# Editing a minibinder against an acetyl-CoA carboxylase subunit

The binder covers a surface of helices, strands and loops on acetyl-coenzyme A carboxylase carboxyl transferase subunit beta from Poribacteria bacterium. Leucine, isoleucine and phenylalanine side chains lie there among polar and acidic groups. The 64-residue binder meets them mainly with its first helix, supported by its second.

Target sequence: MREIECRGCGYRMGEEDFKRLLKVCPKCGYHHLMTAFERLEMLADEGSFIEYDPDLYSTNPLNFPGYEEKLSHDRERTGLKSEMLAGECRIGGYETVIAIGEPAFRMGSMGSVVGEKITRCIERALQKGLPVVIVSAFGGGARMQEGTIALMQMAKTSAACAKLSEAGLLYISVITHPTMGGTAASFASLGHIIMAEPGAMIGFAGPRSRASIREELPPNFQRSEFLLEHGMIDLIVHRREMKSVLTDLLKFFWER

Starting binder: MKELLIKVKEFLYKLMARLLQRKLENKGDGESVKEIEKELKKLYKIYKEVNKEIKEEEKKEAKQ

Computed backbone of the complex, before any changes:
């Protein structure tokens, strides 16, 4: 029987118990990584998911050496062609567009496919008059192999979010541990409602920027609890309650 | 005028989320939860009126 060791406190548990607990440590509450498919199963009503753009993937636009091999490896490992699972589903009976990051794909970095999938999700939401739920799992920052193209996704996704706002449609951002860099500074922080998992590291400044100012940082700086206290996010929701809370939000703001 | 109404709608999203956070924090206190649910109902009434006004503005724009 395989054992899982909690990354937060070292508590050991069986793999089946770990999955039953939605990969949350029963001793310290540490929220471990979930795959995009596991996240989808947790949030979406059974059988309701319709995938968008499953074949959209990076073409290695800068001809970066070894990038195709790394992409091929991650596709086999994750079962996804790119770092984001996107589509529509029902959550507690309420229809929504959904996009979920895959933390195992290129170490959870943001590439051009993230920008395109988010933009297309928003375009579909505009066409259908649906809300949007985006689950961020992007601890790896900007995709180095795509250079400045990866950074341009910040502007692209921000422009798409503005269009959704102009249409009066709800965007709920769900931020998971960790979410860093250009993701945190762009679409993940542009939700009309921003919710995070407990204890999540949500960083807008890179390690070098923190090193430059390094003195007297609060103990929980860039943790979800600090961000909540200072009004930077709206909710902290334990993973086991996430579907219920999303259902309540979608129900309350349902316009049909 | 529609832009202003959309901003009011977005403000209501934030107020609702704040109340839900308080509800989660007070989960074991039935009286606090009941009061929070009362405030949520008041916000919902306002939200419906804001949506109604947005739809009226959209109709005006479509007709010129």
């Amino acid at each position: 029987m395989r054992e899982i060791e909690c990354r937060g406190c070292g508590y050991r548990m069986g793999e089946e118990d770990f999955k039953r607990l939605l990969k949350v440590c029963p001793k310290c509450g540490y929220h471990h990584l979930m795959t995009a498919f596991e996240r989808l199963e947790m949030l979406a009503d059974e059988g309701s998911f319709i995938e968008y753009d499953p074949d959209l993937y990076s073409t290695n636009p800068l001809n970066f050496p070894g990038y195709e091999e790394k992409l091929s490896h991650d596709r086999e490992r994750t079962g996804l062609k790119s770092e984001m699972l996107a589509g529509e589903c029902r959550i507690g009976g309420y229809e929504t567009v959904i996009a979920i990051g895959e933390p195992a794909f290129r170490m959870g970095s943001m590439g051009s496919v993230v920008g395109e999938k988010i933009t297309r999700c928003i375009e579909r939401a505009l066409q259908k008059g649906l809300p949007v739920v985006i689950v961020s799992a992007f601890g790896g920052g900007a995709r180095m192999q795509e250079g400045t193209i990866a950074l341009m996704q910040m502007a692209k996704t921000s422009a798409a979010c503005a269009k959704l706002s102009e249409a009066g449609l709800l965007y709920i951002s769900v931020i998971t541990h960790p979410t860093m860099g250009g993701t945190a500074a762009s679409f993940a922080s542009l939700g009309h409602i921003i919710m995070a998992e407990p204890g999540a590291m949500i960083g807008f400044a890179g390690p070098r920027s923190r090193a430059s100012i390094r003195e007297e940082l609060p103990p929980n700086f860039q943790r979800s609890e600090f961000l909540l206290e200072h009004g930077m996010i709206d909710l902290i929701v334990h993973r086991r309650e996430m579907k219920s809370v999303l259902t309540d939000l979608l129900k309350f703001f349902w316009e049909r | 005028m529609k832009e202003l109404l959309i901003k009011v709608k977005e403000f209501l999203y934030k107020l609702m989320a704040r109340l839900l956070q308080r509800k989660l924090e007070n989960k074991g206190d039935g009286e606090s939860v009941k009061e929070i649910e009362k405030e949520l109902k008041k916000l919902y009434k306002i939200y419906k009126e804001v949506n109604k006004e947005i739809k009226e503005e959209e109709k005006k724009e479509a007709k010129q």

All structures are computed, and each effect on binding is a judgment drawn from a model's assessment of the predicted interface, not a measurement. Every trial edits the best design so far and is compared with it. Positions up to 64 belong to the binder, and all higher numbers to the target.

## 1. M16E

M16E ranks far worse. In the first helix, M16 lies against the target's F252 and F253, whereas the glutamate variant cannot be placed reliably. Burying a charge against aromatic rings is probably costly.

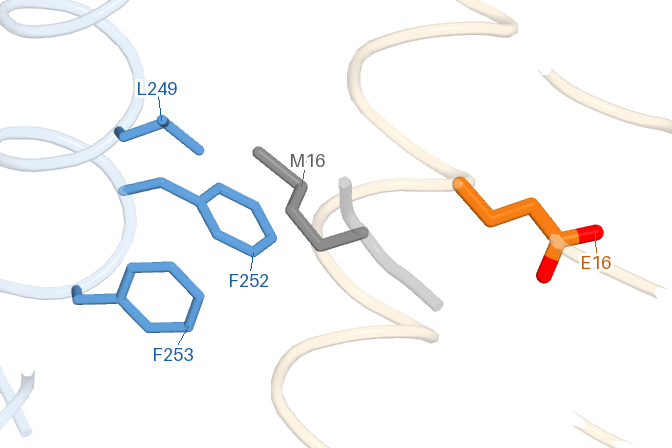
M16E beside target L249, F252 and F253, with the old side chain gray, the new one orange and target residues blue. The close-ups each come from a single predicted structure, whose polar contacts are dashed; a bond that most other predictions lack is treated as absent in the text.

## 2. K14R

K14R leaves the ranking essentially unchanged and is not kept. Arginine preserves the lysine's salt bridge to target D234 and hydrogen bond to the H192 backbone. It adds a bond to the G191 backbone, but binder E10 loses its bond to H192 and I6 leaves E166. Either long, positive side chain appears to serve.

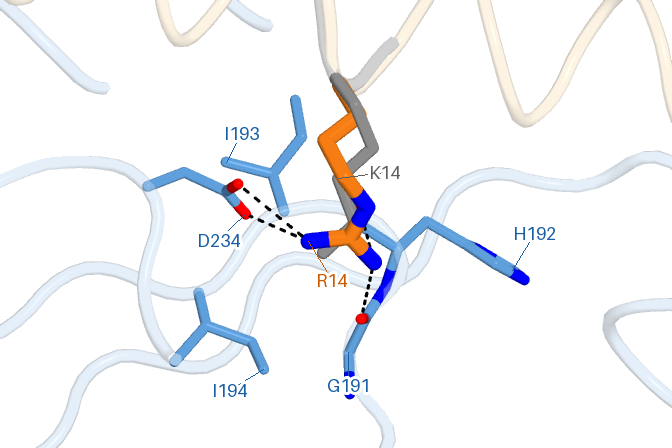
K14R with target G191, H192, I193, I194 and D234.

## 3. Y13L, M16E and Q21G

The calculation strongly disfavors Y13L, M16E and Q21G together, finding no dependable binding arrangement. Previously, Y13 touches target L170, H192, I193 and F253, while Q21 touches L228 and L235 and bonds to the I236 backbone. M16E alone has the same outcome, so the other edits cannot be judged.

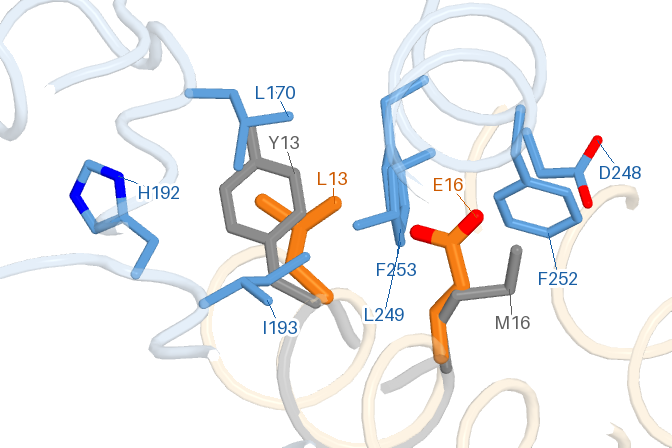
Y13L and M16E laid onto the earlier pose, with target L170, H192, I193, F252 and F253 among the residues shown.

## 4. Y44L

Y44L is computed to be favorable and is carried forward. Tyrosine and leucine both rest against target F252 from the second helix, so the contacts do not explain the gain. The smaller, wholly nonpolar side chain may simply fit more easily.

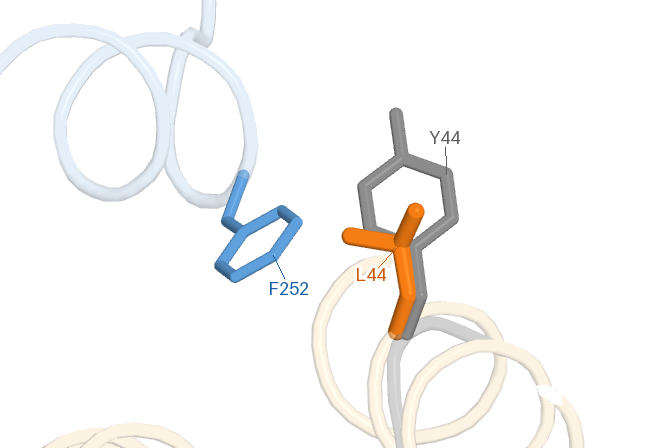
Y44L beside target F252.

## 5. E10K

With E10K, the design ranks worse. In the first helix, E10 hydrogen-bonds to target S165 and H192. Lysine keeps the bond to S165 and still touches H192, but no longer bonds to it. A positive charge may be poorly suited to this site.

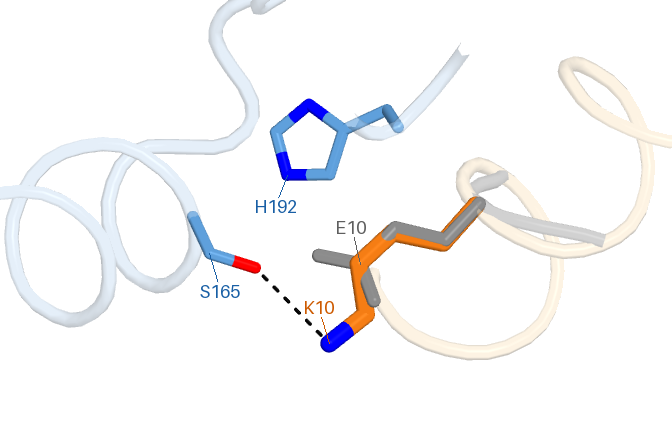
E10K with target S165 and H192.

## 6. K14V

K14V is disfavored by the calculation. Valine only grazes target H192 and D234, giving up the lysine's backbone hydrogen bond and salt bridge, although binder R18 gains contact with D234. Since arginine is tolerated, length and positive charge probably matter here.

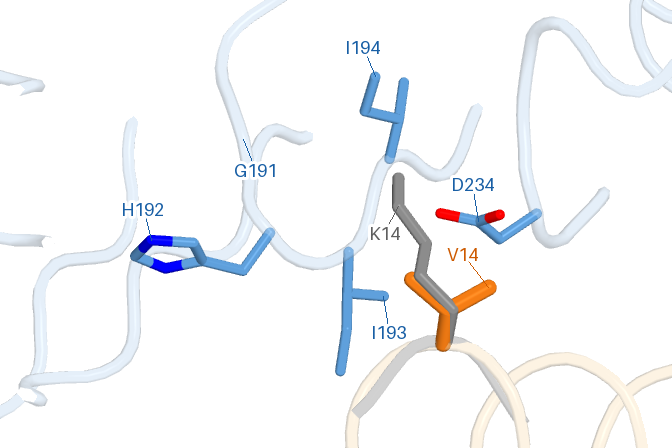
K14V with target G191, H192, I193, I194 and D234.

## 7. E10D

E10D is computed to be unfavorable. Aspartate keeps the charge but, being one carbon shorter, scarcely reaches target S165 and H192. Taken with the lysine result, this suggests that both reach and chemistry count at position 10.

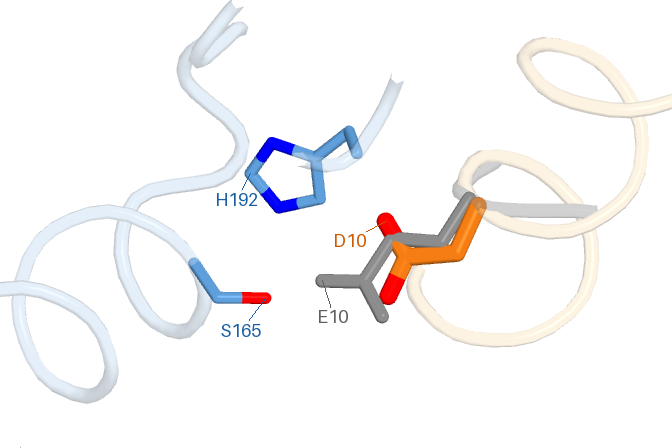
E10D with target S165 and H192.

## 8. N51M

N51M ranks far worse. In the second helix, N51 hydrogen-bonds to target E255, whereas methionine finds no lasting partner. Binder Y47 gains contact with R256, but K9 loses its salt bridge to E255, and Y13 and M16 lose F253. The edit appears to unsettle this whole edge of the interface.

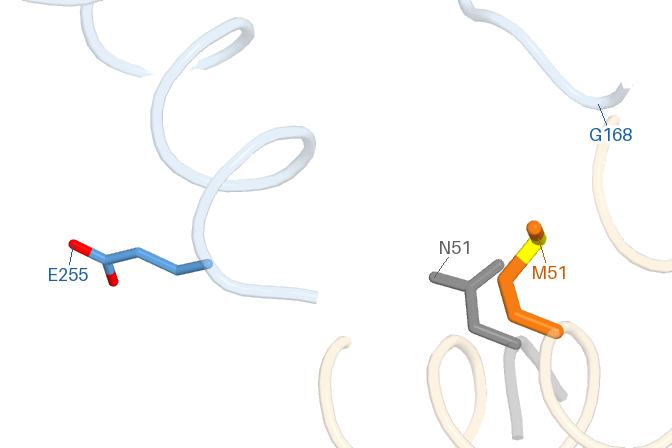
N51M with target G168 and E255.

## 9. R18I, L40F and Y47R

Combining R18I, L40F and Y47R is computed to be strongly unfavorable. Isoleucine forfeits R18's salt bridge to target D234 and bond to the G231 backbone. F40 keeps the contact with F252. R47 retains F253 and adds a bond to the F252 backbone, but loses the tyrosine's bond to E255.

Elsewhere, binder K23 gains a salt bridge to D248, while A17 leaves I193 and Q21 leaves L228. Losing R18's interactions is a plausible cause, but no edit is isolated.

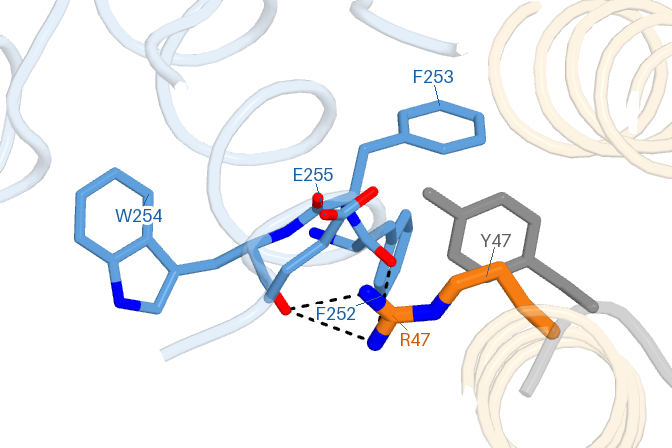
Y47R with target F252, F253, W254 and E255.

## 10. A17W

The calculation strongly disfavors A17W. Midway along the first helix, A17 sits against target I193 and L235, and the tryptophan variant has no reliable placement. The large ring probably lacks room where a methyl group fits.

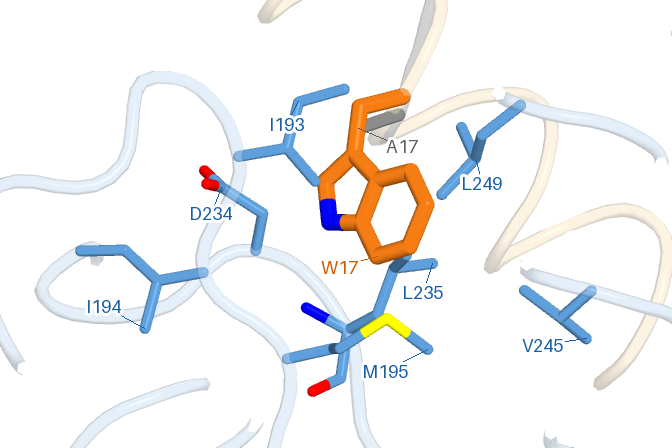
A17W laid onto the earlier pose, with target I193, L235 and neighboring residues.

## 11. L24V

L24V ranks worse. Near the end of the first helix, leucine reaches target V245, while valine makes no persistent contact. The shorter side chain likely falls short, and valine is also less suited to helices.

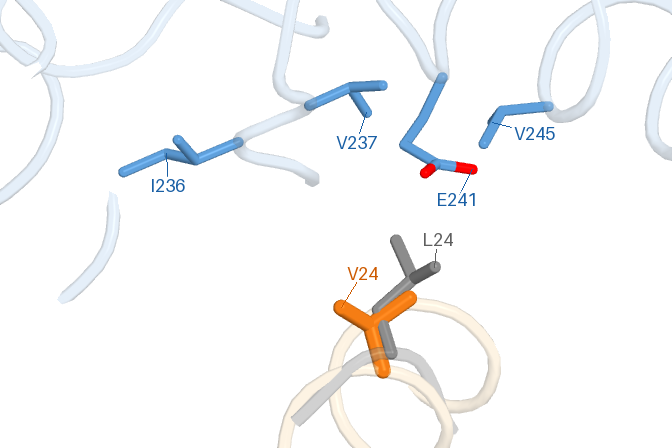
L24V with target I236, V237, E241 and V245.

## 12. L20Y

L20Y is favored by the calculation and joins Y44L in the best design so far. Leucine touches target L235 and L249. Tyrosine keeps L235, trades L249 for V245, D248 and F252, and hydrogen-bonds to D248. Binder K14 also gains a bond to the G191 backbone, and R18 settles against G231 and D234. In this setting, a ring with a polar tip seems to suit the border between nonpolar and acidic surface.

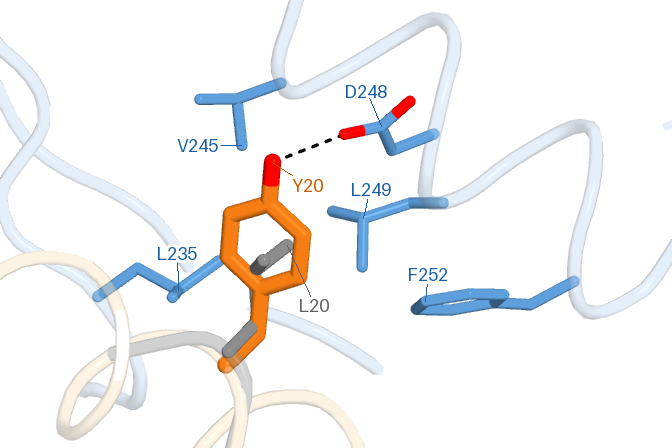
L20Y with target L235, V245, D248, L249 and F252.

## 13. M16E, Y20L and K55R

Together, M16E, Y20L and K55R rank far worse. The edits remove M16 from target F252 and F253, take away Y20's bond to D248, and replace a lysine that only brushes E255. No trustworthy complex emerges. M16E could account for this by itself, leaving the other edits unresolved.

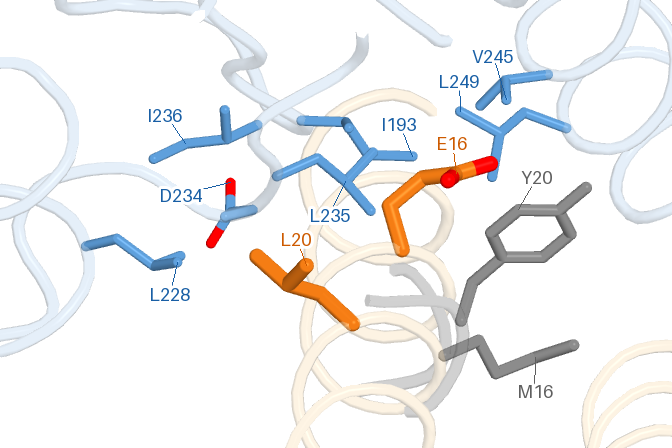
Y20L and M16E laid onto the earlier pose, with target L235, V245, L249 and nearby residues.

## 14. Y13R, K27L and L40V

The set Y13R, K27L and L40V is computed to be unfavorable. R13 keeps target L170 and F253 and adds hydrogen bonds to H192 and the L169 backbone, plus a salt bridge to E255, but loses I193. In the binder's loop, L27 gives up the lysine's salt bridge to E241, while V40 still touches F252.

Binder Y47 and N51 also lose their bonds to the F253 backbone and E255, respectively, and R18 draws back from G231. The new polar contacts apparently fail to offset the losses, though no single edit can be blamed.

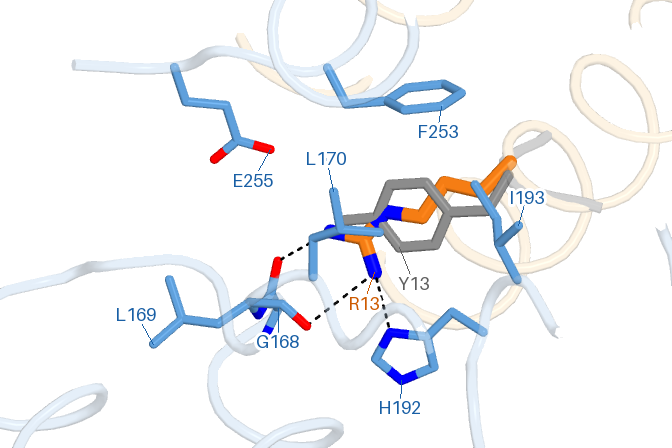
Y13R with target L169, L170, H192, I193, F253, E255 and adjacent G168.

## 15. E10M, Y13L and Y20L

E10M, Y13L and Y20L together rank better, and all are carried forward. M10 gives up the bond to target S165 and lies along G168, L169 and H192. L13 keeps L170 and F253 and gains F252, but loses H192, I193 and the bond to the G168 backbone. L20 touches L249 and F252, without the bond to D248.

Binder K9 swaps its E255 salt bridge for contact with F253, L44 gains E255, and Y47 gains F252. Meanwhile, M16 loses F253 and K14 loses G191. Better nonpolar packing may outweigh the lost polar bonds, but the gain belongs to the combination and does not show that leucine surpasses tyrosine at position 20.

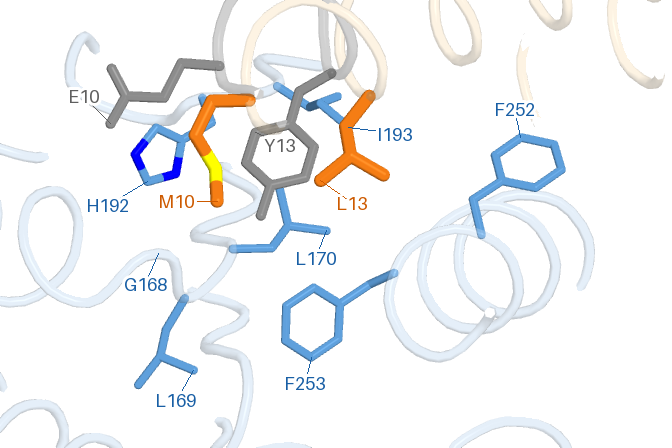
Y13L and E10M with target G168, L169, L170, H192, I193, F252 and F253.

## 16. M16E

M16E is again strongly disfavored. Methionine now touches only target F252, yet replacing it still leaves the binder without a credible placement. This supports the inference that the site tolerates a negative charge poorly.

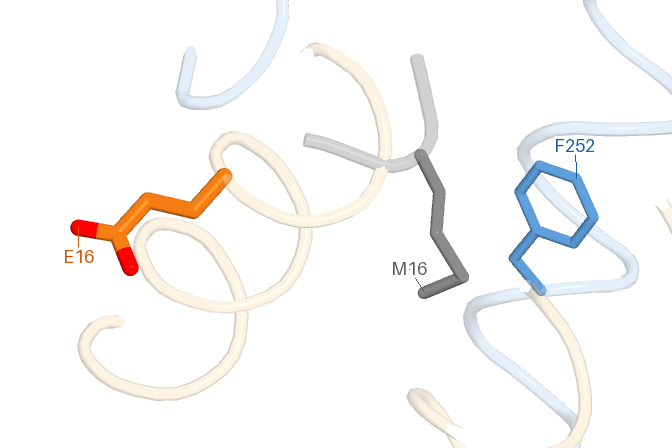
M16E laid onto the earlier pose, beside target F252.

## The best design and what the target favors

The best design overall comes from trial 15 and carries E10M, Y13L and Y44L, with position 20 back at leucine. It ranks far better than the start, and its interface is predicted with confidence.

Final binder: MKELLIKVKMFLLKLMARLLQRKLENKGDGESVKEIEKELKKLLKIYKEVNKEIKEEEKKEAKQ

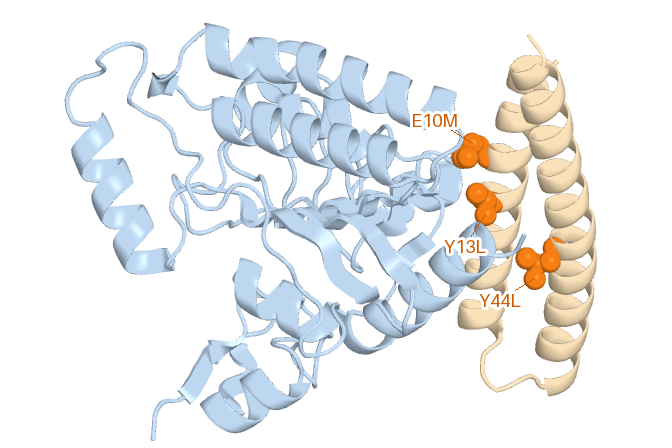
The final complex, with the target pale blue, the binder pale orange and side chains that differ from the start as orange spheres.

The predictions favor a nonpolar core around target F252 and F253, supplied by binder L13, M16, L20, L40, L44 and Y47. Position 17 appears to need a small side chain against I193, and position 20 accommodates leucine or tyrosine. Methionine at 10 suits the target's G168, L169 and H192, although it is tested only in combination.

Around this core, the predictions favor lysine or arginine at 14, facing target D234. The best design also retains salt bridges from R18 to D234, K27 to E241 and K48 to E255, and Q21's bond to the I236 backbone, none tested alone.

The calculations argue most strongly against glutamate at 16, tryptophan at 17 and methionine at 51. They also disfavor valine at 14 or 24 and lysine or aspartate at 10.